# A nanobody on the helices of a prophage protein

The starting design is a nanobody that lies across the helices of a prophage protein from Enterobacterales, touching it through all three CDR loops and part of the framework. Every structure here is predicted, and binding outcomes are computed from those models rather than measured.

Target sequence: MDKLTPCEVADVLFNLSRMLEVAQMLICDPEGEDIGYELLGFAQQRAAKAANNIEGVNYARTAA

Starting binder: QVQLVESGGGSVQAGGSLRLSCAASGTGFIILVSGWFRQAPGKEREGVAALSNRRGSIYYADSVKGRFTVSLDNAKNTVYLQMNSLKPEDTALYYCAAAIVDEDDDDEDDAFFYWGQGTQVTVSA

Structure prediction before any mutation:
């Protein structure tokens, strides 16, 4: 799995920030909360996947 | 790379109607969540309407309930906002936003968030 470049990391972080802003707005309204939690779940998944592409696994294999 | 392209904005008298469209460019994508947001100059951005394709949930801001309808055409990957009974306070730059997944991706929840550039809606008294 290839590492994310610095520009790609920045894009992921900006994307997460926008998605979380929308999720937070929707969760604060009872009628929007189902959609808000759905977006929150997507943000969590994207963040976890990005972290795995930056740290550890590919770096450790490349360094070895 | 998906792009969201809004259209349908313009000027209208109070009481009038407009239909905004937001087309996701390309093929091989599934829209999971989509919605419309707006921002008037000098004001905070606010949510207008949102729709979950997977869950069927729909959200409307209190200020637009009964007047605006959000919908999604999956075949065209296009999100619509039908705006009826428009008021001067509806004047704003309207943005489409969506969480979109590549339909060929093994991870169905690996969605990326996209925003359009916005389309201006102006409602005169």
């Amino acid at each position: 799995m290839d590492k994310l470049t610095p520009c790609e990391v920045a894009d992921v972080l900006f994307n997460l920030s926008r998605m979380l802003e929308v999720a937070q707005m929707l969760i604060c309204d009872p009628e929007g909360e189902d959609i808000g939690y759905e977006l929150l779940g997507f943000a969590q998944q994207r963040a976890a996947k990005a972290a795995n592409n930056i740290e550890g696994v590919n770096y450790a294999r490349t360094a070895a | 790379q998906v792009q969201l392209v809004e259209s349908g904005g313009g000027s209208v008298q109070a009481g009038g109607s407009l239909r905004l469209s937001c087309a996701a460019s390309g093929t091989g994508f599934i829209i999971l969540v989509s919605g419309w947001f707006r921002q008037a100059p000098g004001k905070e951005r606010e949510g207008v309407a949102a729709l979950s394709n997977r869950r069927g949930s729909i959200y409307y801001a209190d200020s637009v309930k009964g007047r605006f309808t959000v919908s999604l055409d999956n075949a065209k990957n296009t999100v619509y906002l039908q705006m009826n009974s428009l008021k001067p306070e509806d004047t704003a730059l309207y943005y489409c936003a969506a969480a979109i997944v590549d339909e060929d991706d093994d991870d169905e929840d690996d969605a990326f968030f996209y925003w359009g550039q916005g389309t201006q809606v102006t409602v005169s008294a």

Numbering runs sequentially along each chain, without an antibody scheme. The binder's F37, F113 and W115 cover a largely hydrophobic patch around the target's M19 and V22, while its L32 and A99 rest on the target's F42. On one side, CDR2 meets the target's acidic D34 and E38; on the other, CDR3 meets its basic R46 and K49. Each step edits the binder and is compared with the parent sequence, the best design up to that point.

## CDR3 and the basic edge

What L51F/D110Q does in the first step is leave predicted binding about where it was. Position 51 in CDR2 only grazes the target's I35 with either side chain. In CDR3, glutamine still lies against the target's K49 but gives up the aspartate's salt bridges to R46 and K49, so these appear dispensable. The parent sequence stays.

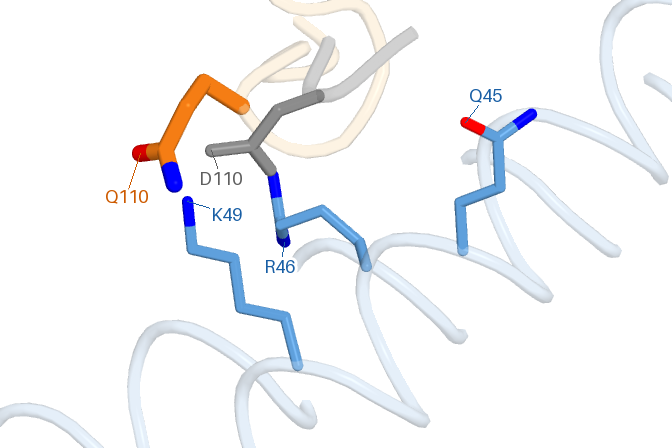
D110Q beside the target's Q45, R46 and K49, with the old side chain gray, the new one orange and target residues blue. Each close-up shows one of several predicted models, with close polar atoms joined by dashes; the text counts only contacts that most of the models share.

The A50K/D110Y mutant looks like a large setback in the prediction. No reliable bound arrangement emerges, so there are no new contacts to read. The binder's A50 sits near the target's hydrophobic I35, plausibly a poor place for a charge, but the tyrosine could also be responsible. Neither edit is kept.

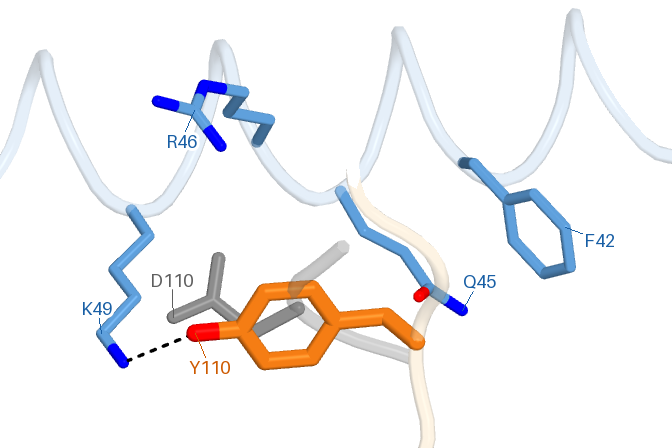
D110Y with the target's F42, Q45, R46 and K49.

With L32M/F112V, predicted binding goes up. Methionine in CDR1 rests on the target's F42 as leucine did, while valine in CDR3 only brushes the target's N15 and R46, which phenylalanine lay against. The contacts do not explain the gain. Both edits enter the parent sequence.

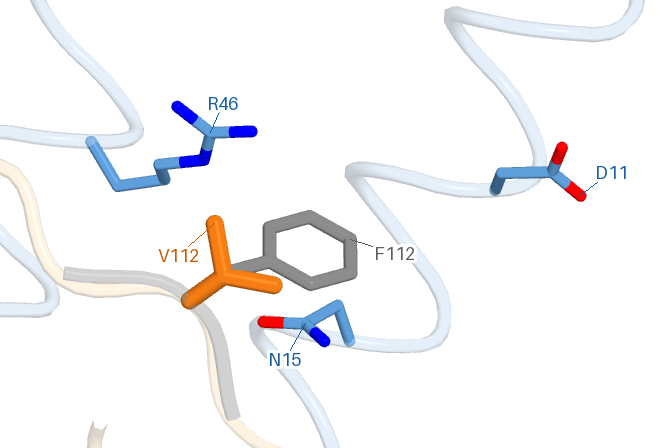
F112V near the target's D11, N15 and R46.

## CDR1, CDR2 and the acidic patch

When S52P/F113L is introduced, modelled binding declines sharply. Leucine at 113 retains the phenylalanine's contacts. Proline in CDR2 touches the target's I35 but cannot donate serine's hydrogen bond to E38, and the binder's R55 loses its salt bridge to the target's D34. A disturbed CDR2 is the likelier cause, and the pair is dropped.

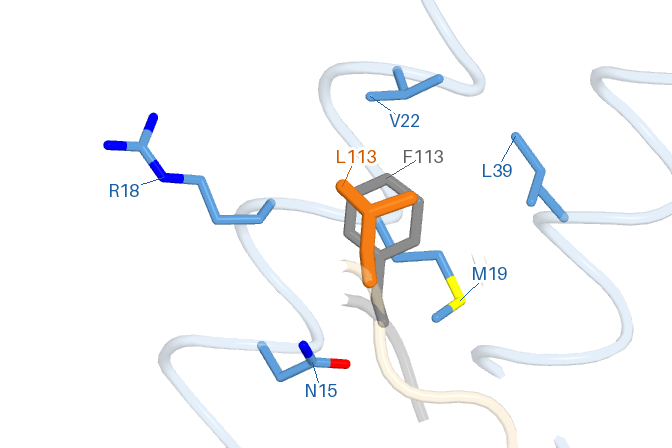
F113L among the target's N15, R18, M19, V22 and L39.

Set against the parent sequence, A50K/R55K is predicted to be far inferior. Lysine at 50 brings a charge against the target's nonpolar V22 and L26. Lysine at 55 still touches the target's D34 and E38, but without arginine's two salt bridges and its hydrogen bond to the D34 backbone. A single amino group offers fewer bonding directions than a guanidinium. Either edit could be costly, and both are discarded.

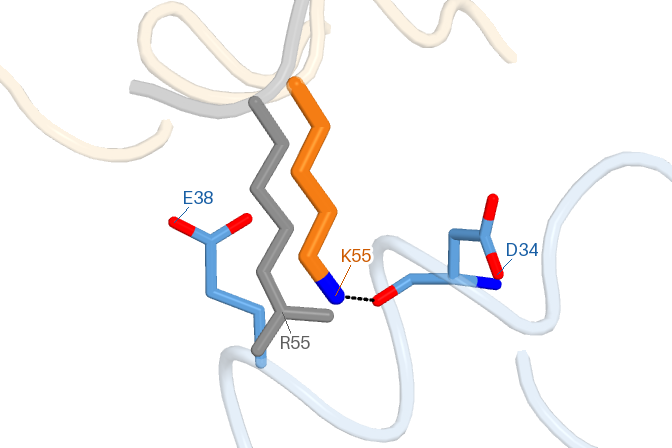
R55K facing the target's D34 and E38.

The effect of S52F/D110N is to reduce predicted binding severely, leaving no dependable model of the complex. Phenylalanine replaces the small hydroxyl side chain that bonded to the target's E38. Since a neutral amide at 110 was tolerated earlier, suspicion falls mainly on position 52. The parent sequence stands.

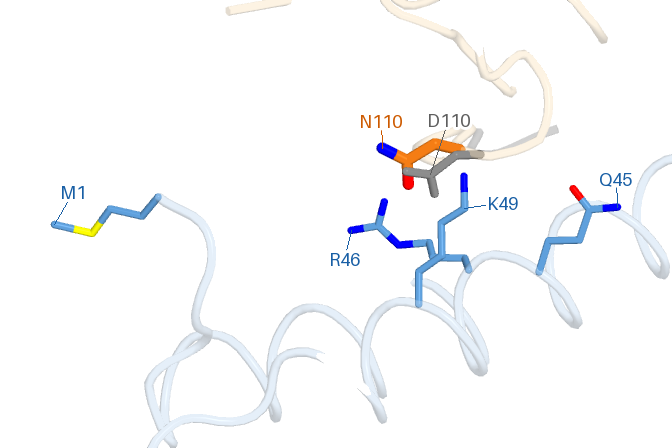
D110N with the target's M1, Q45, R46 and K49.

V33S/V112N looks like a step backward in the model. The binder's V33 nestles against the target's I35, E38 and L39, whereas the smaller, polar serine makes only glancing contact. Asparagine at 112 gains a hydrogen bond to the target's R46, but the backbone of binder F113 loses its bond to the target's N15. The new bond apparently cannot repay these losses, and the edits are dropped.

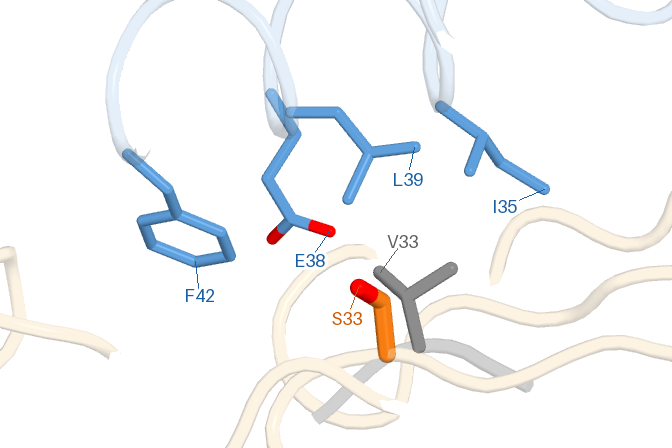
V33S beside the target's I35, E38, L39 and F42.

With M32Y/S52W, computed binding goes down steeply. Tyrosine keeps methionine's contact with the target's F42. Tryptophan spreads over the target's D34, I35 and E38, but the serine hydrogen bond disappears, as does the salt bridge from binder R55 to target D34. This again suggests that position 52 needs a small hydrogen-bond donor. Neither edit is retained.

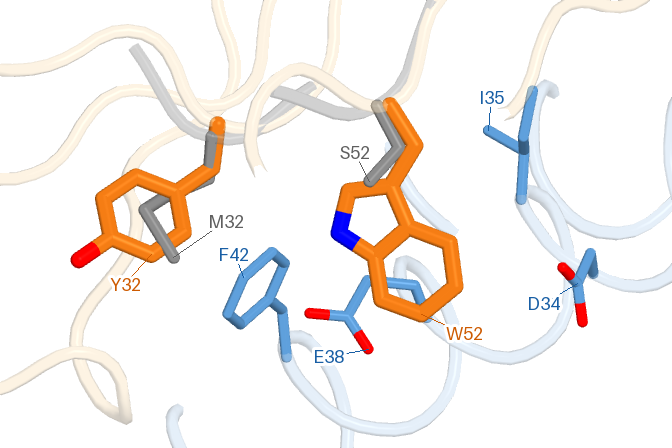
S52W and M32Y with the target's D34, I35, E38 and F42.

## The hydrophobic patch

When A50M/D109L is introduced, predicted binding holds steady. Methionine reaches the target's L26, where alanine touched I35, so position 50 seems to have room for a longer uncharged side chain. Leucine in CDR3 keeps the aspartate's contact with the target's Q45 and adds F42. With no clear gain, the parent sequence stays.

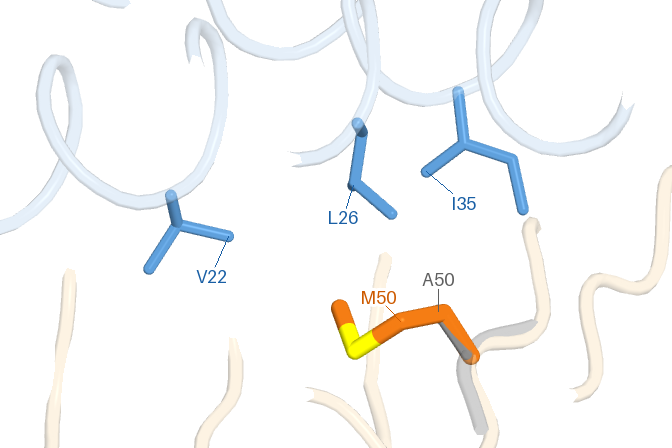
A50M near the target's V22, L26 and I35.

Compared with the parent sequence, A99S/F113N is computed to be much weaker. Serine still touches the target's F42. Asparagine at 113 keeps only the target's M19, losing R18, V22 and the backbone hydrogen bond to N15, and several polar links elsewhere vanish too. A small amide probably covers this greasy surface poorly. The pair is rejected.

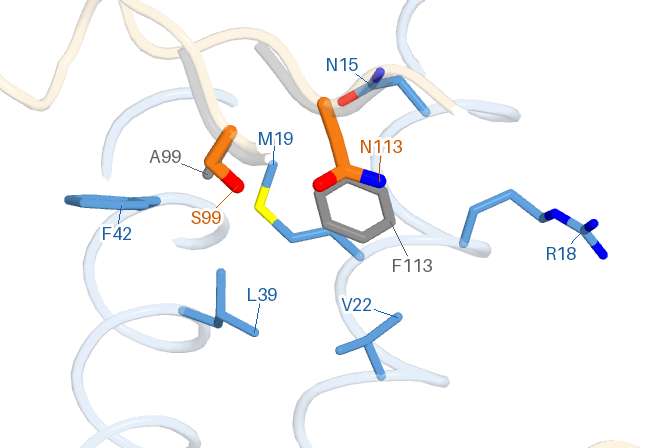
F113N and A99S with the target's N15, R18, M19, V22, L39 and F42.

What Y59N/F113E does is lower predicted binding. Asparagine in CDR2 preserves tyrosine's hydrogen bond to the target's D29 but covers less of the surrounding surface. Glutamate holds the backbone bond to the target's N15, yet lets go of R18 and V22 and places a charge by M19. Both edits remove an aromatic ring, either loss may matter, and neither is kept.

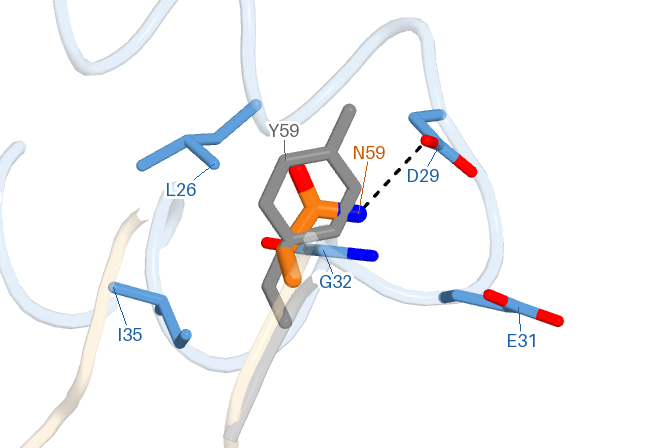
Y59N beside the target's L26, D29, E31, G32 and I35.

The R54G/F113H mutant looks weaker in the prediction. The binder's R54 only skimmed the target's E38 and F42, and glycine makes no lasting contact. Histidine touches the same target residues as phenylalanine, so contacts say little here. A more polar ring or a looser CDR2 could be responsible. The parent sequence is unchanged.

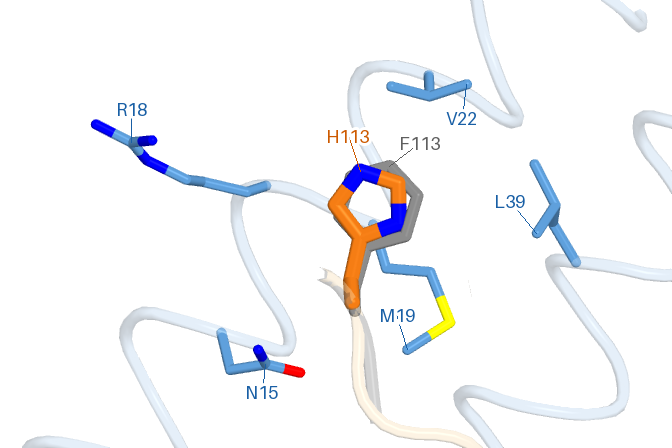
F113H among the target's N15, R18, M19, V22 and L39.

With D107G/F113W, modelled binding stays put. Tryptophan keeps phenylalanine's contacts and extends to the target's L39. Glycine in CDR3 surrenders a hydrogen bond to the target's Q45 and a salt bridge to K49. The effects may cancel, or both may be small, and the pair is not adopted.

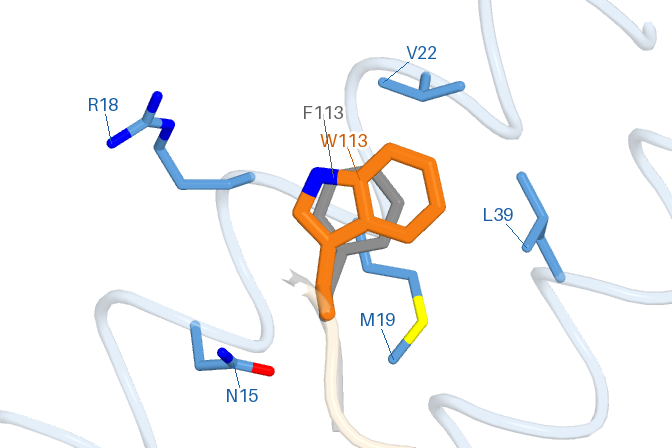
F113W with the target's N15, R18, M19, V22 and L39.

## The rim of CDR2

When R54N/I58Y is introduced, computed binding is essentially unchanged. Asparagine turns a passing contact with the target's E38 into a hydrogen bond, while tyrosine, like isoleucine, hardly reaches the target. An exposed hydrogen bond competes with water, which may explain the lack of gain. The parent sequence stays.

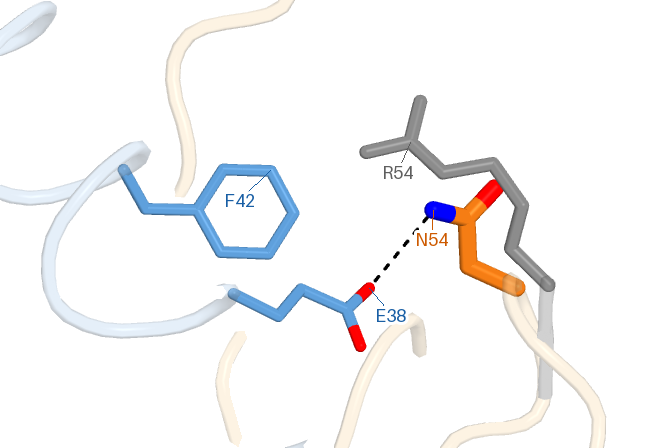
R54N near the target's E38 and F42.

Against the parent sequence, Y59R/D110E is predicted to be inferior. Arginine retains tyrosine's neighbors and replaces its hydrogen bond to the target's D29 with a salt bridge. Glutamate keeps both bridges to the target's R46 and K49. The contacts offer no clear cause, although a flat ring may suit the target's L26 and G32 better than a flexible charged chain. Both edits are dropped.

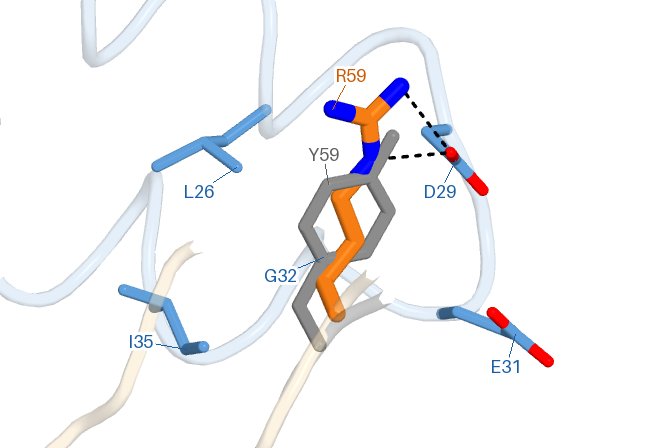
Y59R beside the target's L26, D29, E31, G32 and I35.

## The center and its flanks

What A50Y/F113W does is strengthen predicted binding. Tyrosine keeps alanine's contact with the target's I35 and reaches V22 and L26, while the binder's F37 loses touch with the target's V22 and M25. Tryptophan again adds the target's L39. The two large rings plausibly cover the hydrophobic patch more fully, though neither is tested alone. Both join the parent sequence.

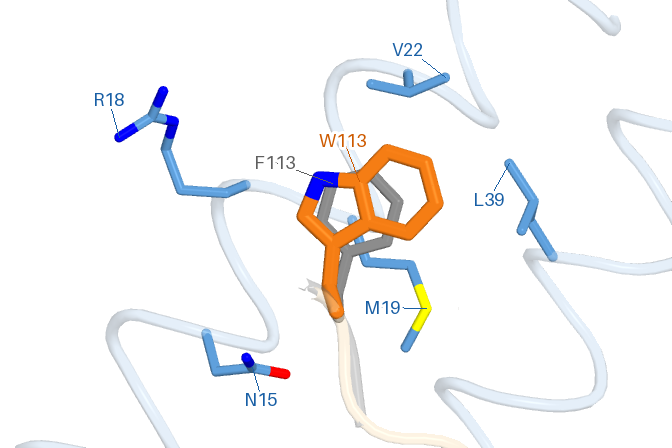
F113W against the target's N15, R18, M19, V22 and L39.

D110Q/A111V looks like an improvement in the model. Glutamine leaves the target's R46 and K49 for M1, and the binder's D109 takes up a salt bridge to K49. Valine rests on the target's F42 as alanine did, with more nonpolar surface to offer. D110Q was earlier part of a neutral pair, which hints at a role for valine, but the setting differs. Both edits are carried forward.

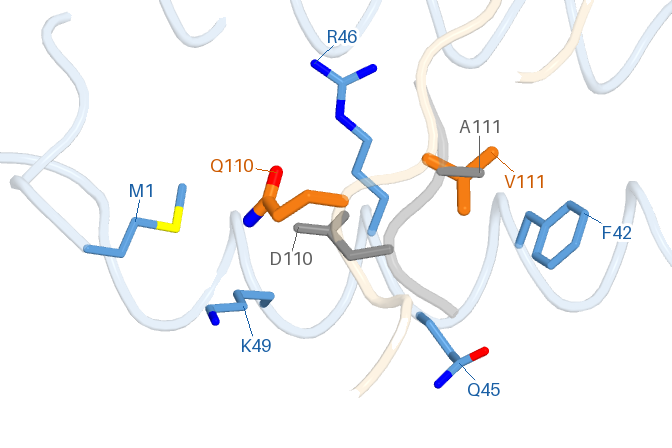
D110Q and A111V with the target's M1, F42, Q45, R46 and K49.

With S57G/I58V, predicted binding stays about level. Glycine gives up serine's hydrogen bond to the target's D34, and the binder's R55 loses its bridges to the target's D34 and E38. Position 58 remains peripheral. The contacts do not explain this tolerance, which cautions against calling those bridges essential. The parent sequence is retained.

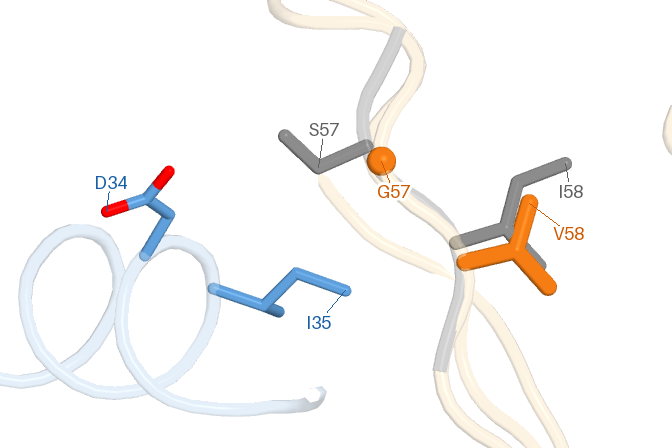
S57G and I58V near the target's D34 and I35.

When A99L/E108Q is introduced, expected binding declines. Leucine presses on the target's M19, L39 and F42, which alanine only approached, while position 108 stays marginal. The binder's V33 loses contact with the target's E38. The leucine may crowd its neighbors, although removing a charge at 108 could also matter. Neither edit is kept.

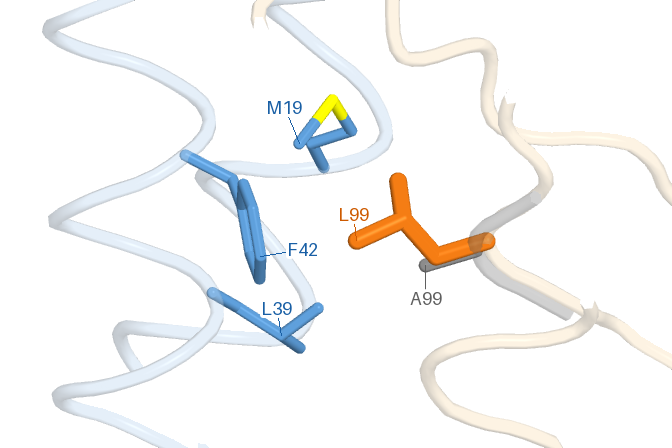
A99L with the target's M19, L39 and F42.

## The whole interface

The best design overall carries L32M/A50Y/D110Q/A111V/F112V/F113W. It is predicted to bind far better than the starting design, and its interface is modelled with confidence.

Final binder: QVQLVESGGGSVQAGGSLRLSCAASGTGFIIMVSGWFRQAPGKEREGVAYLSNRRGSIYYADSVKGRFTVSLDNAKNTVYLQMNSLKPEDTALYYCAAAIVDEDDDDEDQVVWYWGQGTQVTVSA

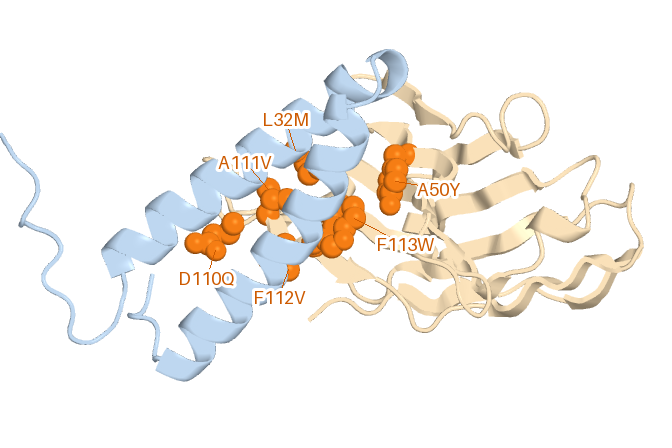
The final complex, with the target pale blue, the binder pale orange and the side chains that differ from the start as orange spheres.

Because the edits come in pairs, preferences at single positions remain inferences. The predictions favor large aromatic side chains over the target's hydrophobic patch: binder Y50 on V22, M25 and L26, binder W113 on R18, M19, V22 and L39, and binder Y59 near L26 and G32. Around the target's L39 and F42 they favor modest nonpolar residues, namely the binder's M32, V33 and V111, with alanine left at 99.

At the acidic patch, the models favor the binder's small S52 bonded to the target's E38, with R55 alongside, although the latter's salt bridges can be lost without clear cost. The basic edge is more forgiving and does not appear to need an acid at binder position 110. The predictions argue against lysine at binder position 50, proline or bulky rings at 52, and polar replacements at 33 or 113. Extra contacts or salt bridges are not in themselves enough to improve predicted binding.